Q: The target is a phage-related protein: MYTVEFYETSAGESDVWDFLEELRLKSVTNKDARIQYNQMVFYIDLLSKNGTRMPDKITKNINEDIWELRPGNNRVFYFYYRDNTFVLLHHFRKKSMKTPSQEIERAKRERDDYKKRKDADKK

The starting binder is this nanobody, numbered sequentially along its chain: QLQLVESGGGLVQAGGSMRLSCAASGFISDYAMGWHRQAPGKQRELVAKIIVKWQNYDDSVKGRFTISRDNTKNTVYLQMNSLKVEDTAVYYCAARVLSGSRFTYYWGQGTQVTVSS

A model of the two together, with the target as the first chain:
């Protein structure tokens, strides 16, 4: 079983965490939010149980060590960090015209920031 | 209206442990719950938060503090181990809510934690 962490900027902002909270709060009265919330929770739970050994429709390696979780029409970039930990970086909605390179570059910056700050915390 | 009441604070020696409780007047399973703290002369800061089965911690408390909840008792807990003098603060329970398009908080009244050397 793997640990799942949610990336935070130095200002304490967490894209995936805030998205989950938003979906959770809206799901009481909004069916689409409830479906998305349940999909997000289920897929993150699958990641924590199975790691990356799942079909491409669930998760896929995108570039280097950046992986993509695929809950419905939402996408969550993540990477493996040491000690059985996956770090969720940010989410985006799949769009037919969206260029994946911009999201990949953002995910790489988030990964590098996470690693830099975690290495600093070892002192 | 959700009401939050903290308990369990007090005086403890450095290296000791303490458990805070936050009793809620409503169902906490509907909210993102968290603990914040405010040290003298400083701004209130997030300590720990929990949604579903996932937790997040400020780096200064990671590995020492544990947030948990009991939905059947509508209670959120903060287990604090290996306490340091720097952990001295008023600790507040919080429920994060969405007001229009902005997150806001319901706050408890706070409980004082004092760590002596």
């Amino acid at each position: 079983m793997y640990t799942v962490e949610f990336y935070e900027t130095s200002a304490g902002e967490s894209d995936v965490w805030d998205f989950l909270e938003e979906l959770r709060l809206k799901s009481v009265t909004n069916k689409d939010a409830r479906i998305q919330y349940n999909q997000m929770v289920f897929y993150i739970d699958l990641l924590s149980k199975n790691g990356t050994r799942m079909p491409d429709k669930i998760t896929k390696n995108i570039n280097e060590d950046i992986w993509e979780l695929r809950p419905g029409n939402n996408r969550v970039f993540y990477f493996y960090y040491r000690d059985n930990t996956f770090v969720l970086l940010h989410h985006f909605r799949k769009k037919s015209m969206k260029t994946p390179s911009q999201e990949i570059e953002r995910a790489k910056r988030e990964r590098d920031d996470y690693k830099k700050r975690k290495d600093a915390d070892k002192k | 209206q959700l009401q939050l009441v903290e308990s369990g604070g007090g005086l403890v020696q450095a290296g000791g442990s303490m458990r805070l409780s936050c009793a809620a007047s409503g169902f906490i399973s509907d909210y993102a719950m968290g603990w914040h703290r405010q040290a003298p002369g400083k701004q209130r800061e997030l300590v720990a938060k929990i949604i579903v089965k996932w937790q997040n911690y400020d780096d200064s408390v990671k590995g020492r503090f544990t947030i948990s909840r009991d939905n059947t008792k509508n209670t959120v807990y903060l287990q604090m181990n290996s306490l340091k003098v720097e952990d001295t603060a008023v600790y507040y329970c919080a429920a994060r809510v969405l007001s229009g398009s902005r997150f806001t908080y319901y706050w408890g009244q706070g409980t004082q934690v004092t760590v002596s050397s």

A: All structures and binding outcomes here are computed predictions, not assay measurements.

Q: Would the binder bind better or worse after changing its Gln55 to Thr and Asn56 to Ser?

A: Better, by prediction, so this mutant becomes the incumbent. Both positions lie in CDR2 and keep their roles: 55 grazes target Trp17, while 56 rests against it and hydrogen-bonds to target Glu8. Elsewhere, target Arg24 gains contact with binder Val52 but loses a backbone hydrogen bond with binder Ser29, and binder Ile51 leaves target Leu20. These shifts do not clearly explain the gain.

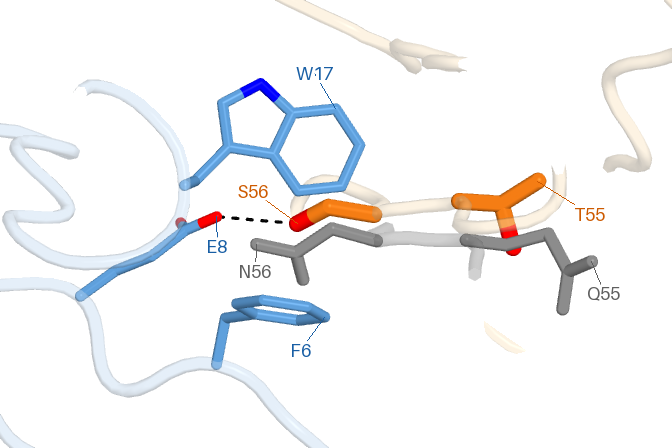
Gln55 to Thr and Asn56 to Ser near target Glu8 and Trp17, with old side chains gray, new ones orange and target residues blue. Here and below, any dashes link polar atoms that lie close in one sampled model; the discussion ignores those that don't recur across predictions.

Q: Any binding penalty from Lys49 to Trp with Arg96 to Tyr?

A: Yes, a large predicted penalty. In the incumbent, Lys49 in CDR2 forms a salt bridge with target Glu8 and lies against target Trp17, while Arg96 in CDR3 bridges to target Asp18 and Glu21. The mutant cannot be placed reliably, perhaps because neutral rings cannot replace positive charges facing this acidic surface.

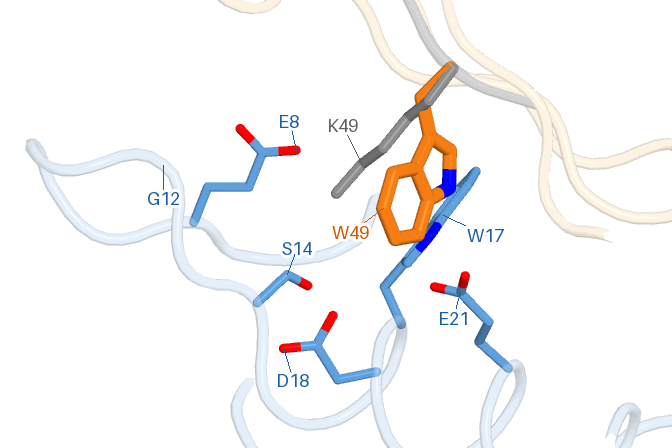
Lys49 to Trp, laid onto the incumbent's pose, near target Glu8 and Trp17.

Q: Can the Val52 to Asp mutant out-bind the incumbent?

A: No, it is predicted to fall short. This CDR2 residue gives up packing against target Arg24 to touch and hydrogen-bond to target Tyr37, and binder Asp30 loses its salt bridge to Arg24. The new bond apparently does not repay those losses.

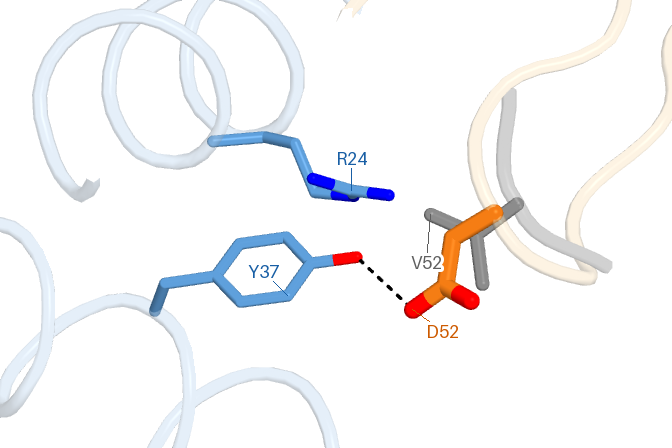
Val52 to Asp beside target Arg24 and Tyr37.

Q: Summarise the binding consequence of Thr55 to Tyr with Arg96 to Leu.

A: Greatly reduced binding is expected, with no dependable bound arrangement. Binder Thr55 only brushes target Trp17, whereas Arg96 pairs with target Asp18 and Glu21. The lost charge is the likelier cause, though the bulky tyrosine may contribute.

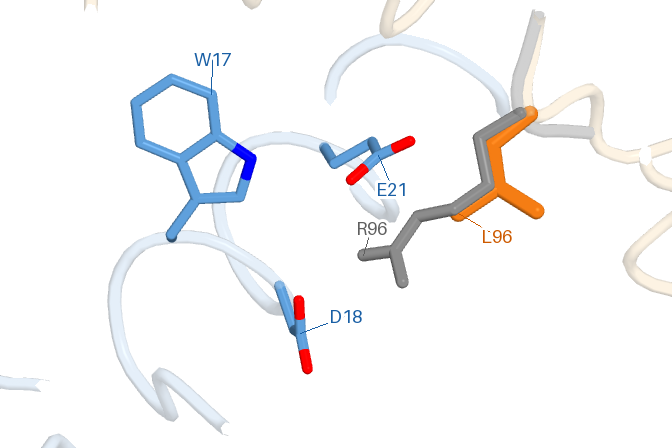
Arg96 to Leu, laid onto the incumbent's pose, near target Asp18 and Glu21.

Q: Does Ala32 to Arg with Lys49 to Ile weaken or strengthen the association?

A: It weakens it sharply in the prediction, leaving the binder's placement uncertain. Ala32 in CDR1 sits against target Glu21, where arginine may be too large despite its complementary charge. Isoleucine also cannot reproduce Lys49's salt bridge to target Glu8. Either change could be responsible.

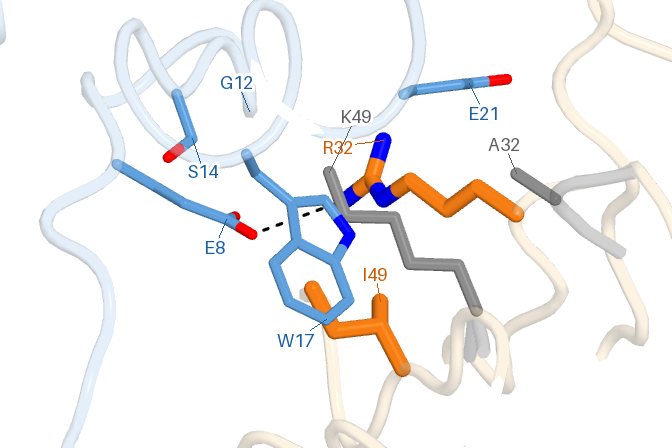
Ala32 to Arg and Lys49 to Ile near target Glu8, Trp17 and Glu21.

Q: Tell me plainly whether Ile51 to Met with Ser56 to Gly helps or harms binding.

A: It helps, as modelled, and both changes pass into the new incumbent. Ile51 in CDR2 touches target Trp17 and Glu21; the longer, flexible methionine also reaches Leu20 and Arg24 on that helix. This fuller fit may outweigh glycine's loss of the hydrogen bond to target Glu8 and its fainter contact with Trp17. Target Arg24 regains its bond with binder Ser29 but loses binder Asp30, and binder Asp59 pairs with target Arg117.

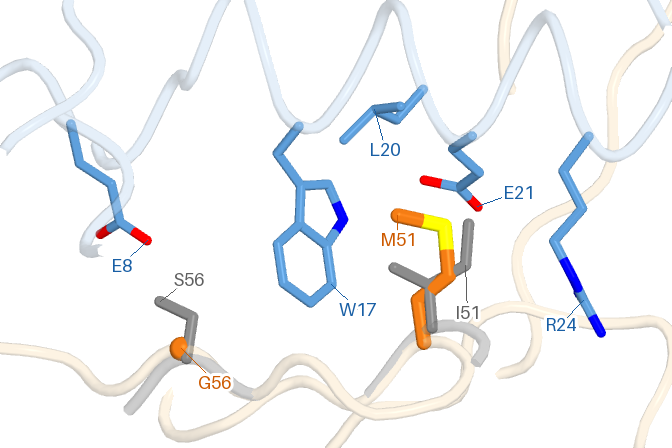
Ile51 to Met and Ser56 to Gly with target Glu8, Trp17, Leu20, Glu21 and Arg24.

Q: Would binding be better or worse after Asp30 to Gln and Arg96 to Ser?

A: Far worse, by prediction, and no convincing complex emerges. Asp30 in CDR1 now only skims target Arg24 and Leu25, so suspicion falls on binder position 96, where a short, neutral serine cannot form salt bridges with target Asp18 and Glu21.

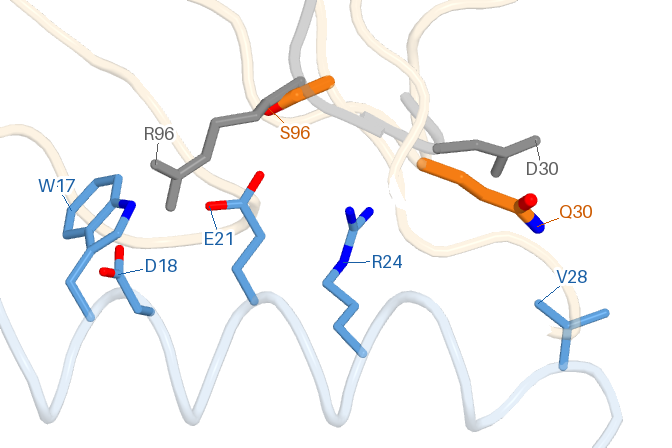
Asp30 to Gln and Arg96 to Ser, laid onto the incumbent's pose, near target Asp18, Glu21 and Arg24.

Q: Any binding penalty from Lys49 to Met alone?

A: Yes, a severe computed penalty, with no reliable placement. Methionine resembles the greasy stem that lysine lays against target Trp17 but lacks the charged tip that meets target Glu8. That suggests packing alone is insufficient here.

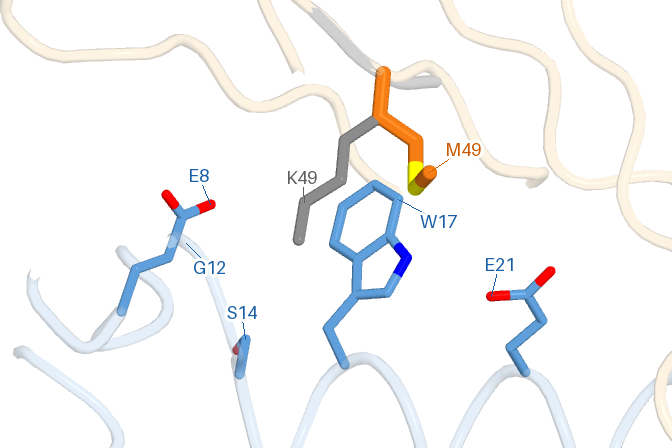
Lys49 to Met, laid onto the incumbent's pose, near target Glu8 and Trp17.

Q: Can a mutant with Gly56 to Ser and Arg96 to Lys out-bind the incumbent?

A: No, it roughly ties in the prediction, so the incumbent stays. Serine restores the hydrogen bond to target Glu8 and packing against target Trp17, while lysine keeps the bridge to target Glu21 but not Asp18. Binder Phe103 shifts from target Asp18 to Leu25, and binder Lys49 and Asp59 lose their bridges to target Glu8 and Arg117. Another positive residue thus seems tolerable at 96, at least alongside Ser56, and Lys49's value may extend beyond its particular salt bridge.

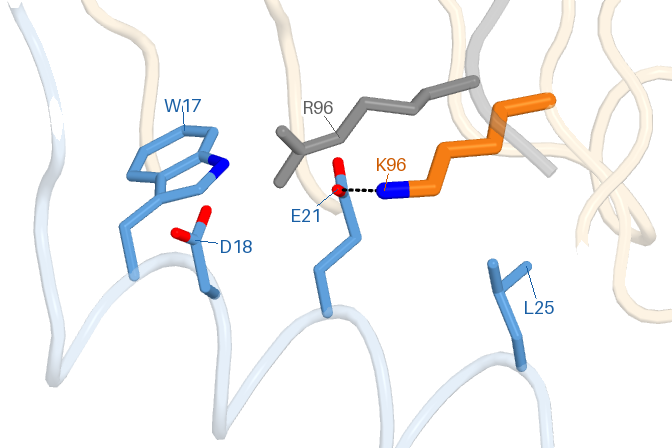
Arg96 to Lys near target Asp18, Glu21 and Leu25.

Q: Summarise what Met51 to Gln with Arg96 to Phe does to binding.

A: Predicted binding is much reduced, and the bound geometry is unresolved. Glutamine brings a polar amide to where methionine covers target Trp17 and Leu20, and phenylalanine offers target Asp18 and Glu21 no charge. Both are plausible costs, but they cannot be separated here.

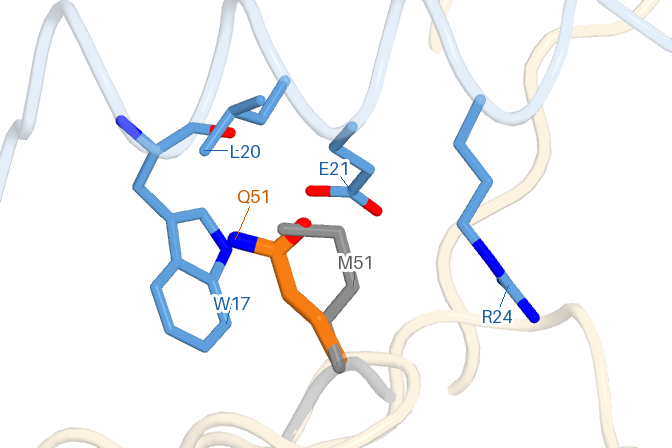
Met51 to Gln, laid onto the incumbent's pose, near target Trp17, Leu20, Glu21 and Arg24.

Q: Does Lys49 to Val with Ile50 to Leu weaken or strengthen the association?

A: It is expected to weaken it greatly, and the mutant finds no trustworthy fit. Ile50 in CDR2 has only glancing contact with target Trp17, and leucine is chemically similar. The stronger suspect is valine, which removes lysine's reach and charge near target Glu8.

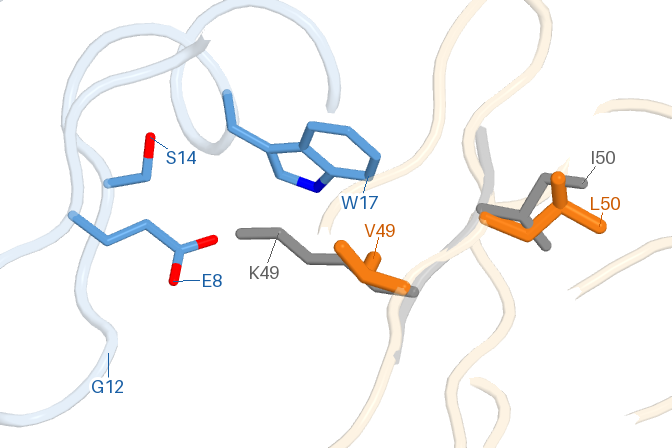
Lys49 to Val and Ile50 to Leu, laid onto the incumbent's pose, near target Glu8 and Trp17.

Q: Tell me plainly whether Arg96 to Pro helps or harms.

A: It harms predicted binding badly, leaving no credible complex. Proline cannot pair with target Asp18 or Glu21 as arginine does, and its ring may also distort the backbone at the base of CDR3.

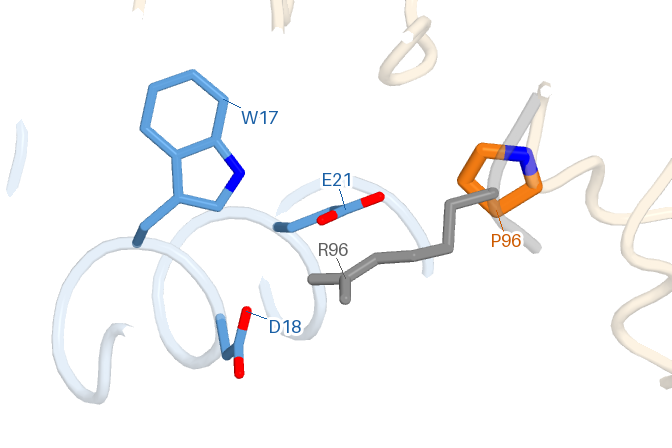
Arg96 to Pro, laid onto the incumbent's pose, near target Asp18 and Glu21.

Q: Would the binder do better or worse with Arg96 to Ser alone?

A: Far worse, as computed, again without a reliable placement. Serine here is therefore damaging even without the earlier change at binder Asp30, most likely because target Asp18 and Glu21 lose their positive partner.

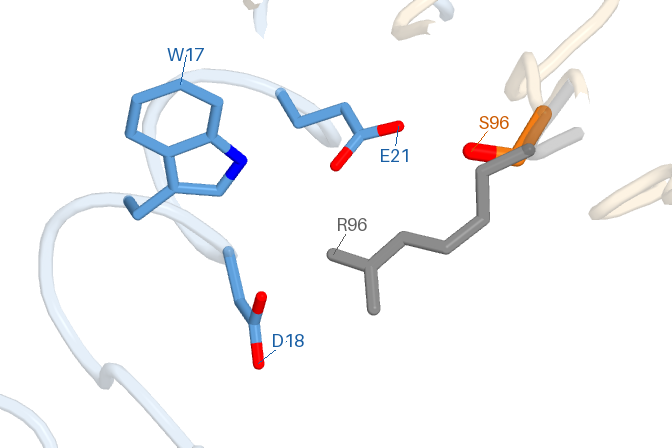
Arg96 to Ser, laid onto the incumbent's pose, near target Trp17, Asp18 and Glu21.

Q: Any binding penalty from returning Met51 to Ile?

A: Yes, a penalty is predicted. Isoleucine still meets target Trp17, Glu21 and Arg24 but misses Leu20, and binder Asp59 loses its bridge to target Arg117. This isolates a benefit of methionine, probably its longer reach across the helix.

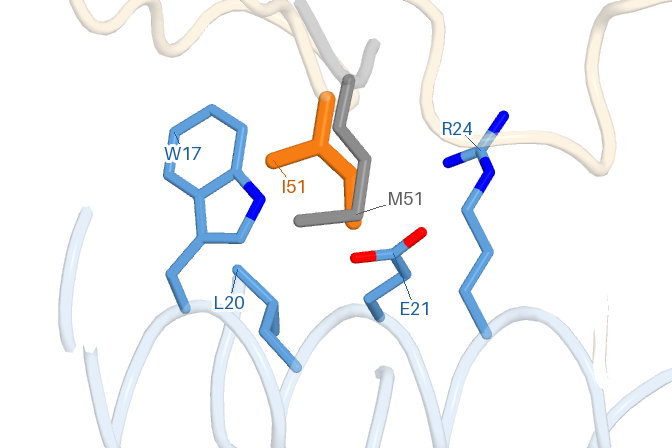
Met51 to Ile beside target Trp17, Leu20, Glu21 and Arg24.

Q: Can Ser29 to Tyr with Arg96 to Asn out-bind the incumbent?

A: No, it falls far short in the prediction, with its position on the target unclear. Ser29 in CDR1 has a backbone hydrogen bond with target Arg24, which a large ring might disturb. Asparagine is polar but neutral, so the lost bridges to target Asp18 and Glu21 could be explanation enough.

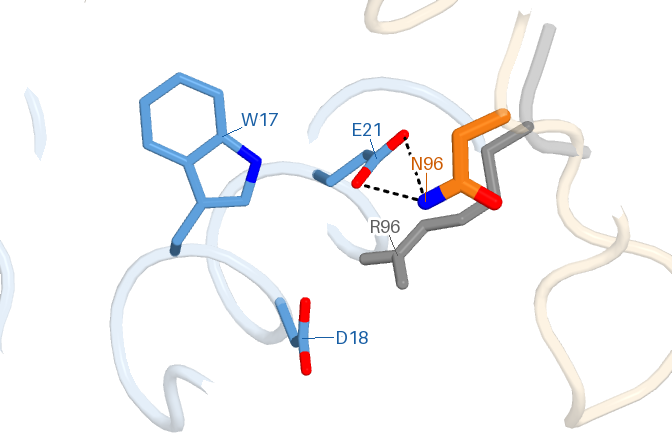
Arg96 to Asn near target Trp17, Asp18 and Glu21.

Q: Summarise the binding consequence of Ser29 to Asp with Trp54 to Gly.

A: Modelled binding drops steeply, and no well-defined complex results. Trp54 in CDR2 nestles among the target's hydrophobic Phe6, Trp17, Leu20 and Val41, and glycine would leave that patch uncovered. This probably matters more than altering binder Ser29 beside target Arg24, though neither change is isolated.

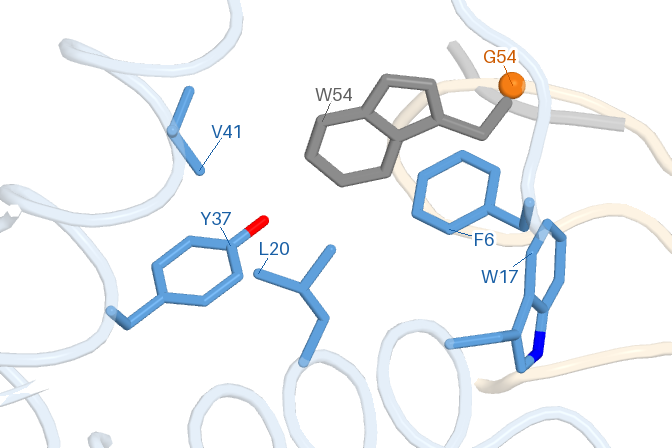
Trp54 to Gly, laid onto the incumbent's pose, near target Phe6, Trp17, Leu20 and Val41.

Q: Does Ala32 to Gly weaken or strengthen the association?

A: It strengthens it, by prediction, and this mutant becomes the incumbent. Alanine rests against target Glu21, whereas glycine only grazes Glu21 and Arg24. Binder Arg96 stops packing against Glu21 but keeps its salt bridges. In the binder's framework, Asp59 switches from target Arg117 to Lys118, and Lys62 gains a bridge to target Glu5. Removing the methyl group may let the binder settle more comfortably.

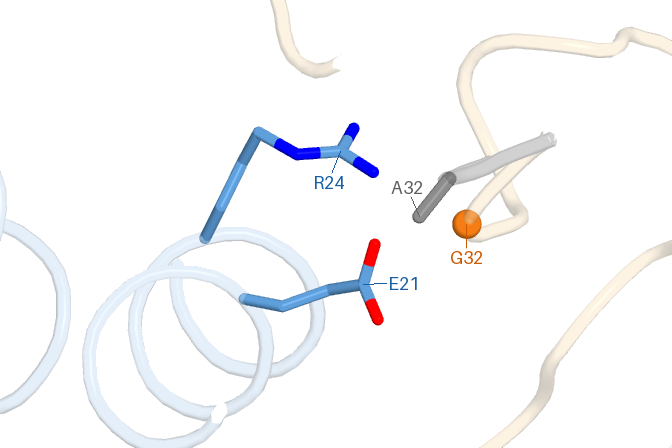
Ala32 to Gly beside target Glu21 and Arg24.

Q: Tell me plainly whether Lys49 to Trp with Arg96 to Asn helps or harms.

A: It harms expected binding greatly, and the mutant cannot be positioned with confidence. The changes remove the positive partners of target Glu8, Asp18 and Glu21, a likely cause, and tryptophan may also crowd target Trp17.

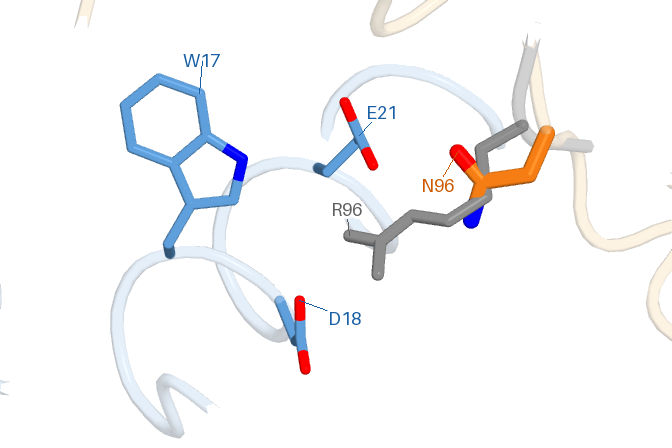
Arg96 to Asn, laid onto the incumbent's pose, near target Asp18 and Glu21.

Q: Which design is best overall?

A: The one carrying Ala32 to Gly, Ile51 to Met, Gln55 to Thr and Asn56 to Gly, which is predicted to bind far better than the start. Its sequence is: QLQLVESGGGLVQAGGSMRLSCAASGFISDYGMGWHRQAPGKQRELVAKIMVKWTGYDDSVKGRFTISRDNTKNTVYLQMNSLKVEDTAVYYCAARVLSGSRFTYYWGQGTQVTVSS

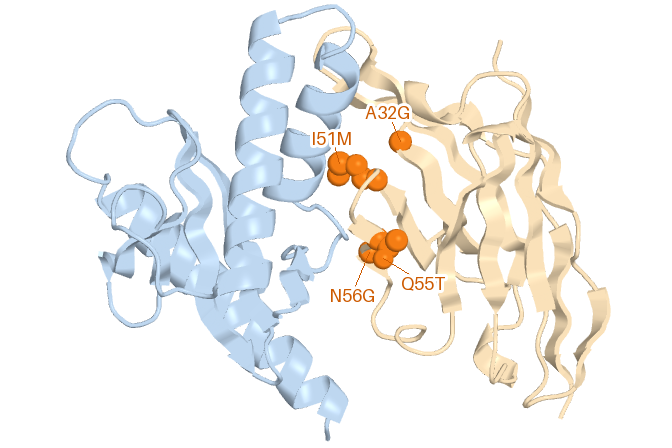
The whole final complex, with the target pale blue, the binder pale orange and side chains that differ from the start as orange spheres.

Q: What does this target want from a binder?

A: The predictions favor positive charges beside a hydrophobic core. On the binder, that means lysine at 49, facing target Glu8 and Trp17, and arginine at 96, or possibly lysine, facing target Asp18 and Glu21. For the core they favor a long, flexible methionine at 51 and, on less direct evidence, a large aromatic at 54, both covering target Trp17 and Leu20. Glycine is preferred at binder position 32, while 56 accommodates glycine or serine.

Around that core, binder Lys53 pairs with target Asp45, and binder Leu98 and Phe103 lie along the target helix from Asp18 to Lys26, though no mutant tests their importance. The predictions argue against aspartate at binder position 52, probably against stripping the ring from 54, and most consistently against neutral replacements at 49 or 96.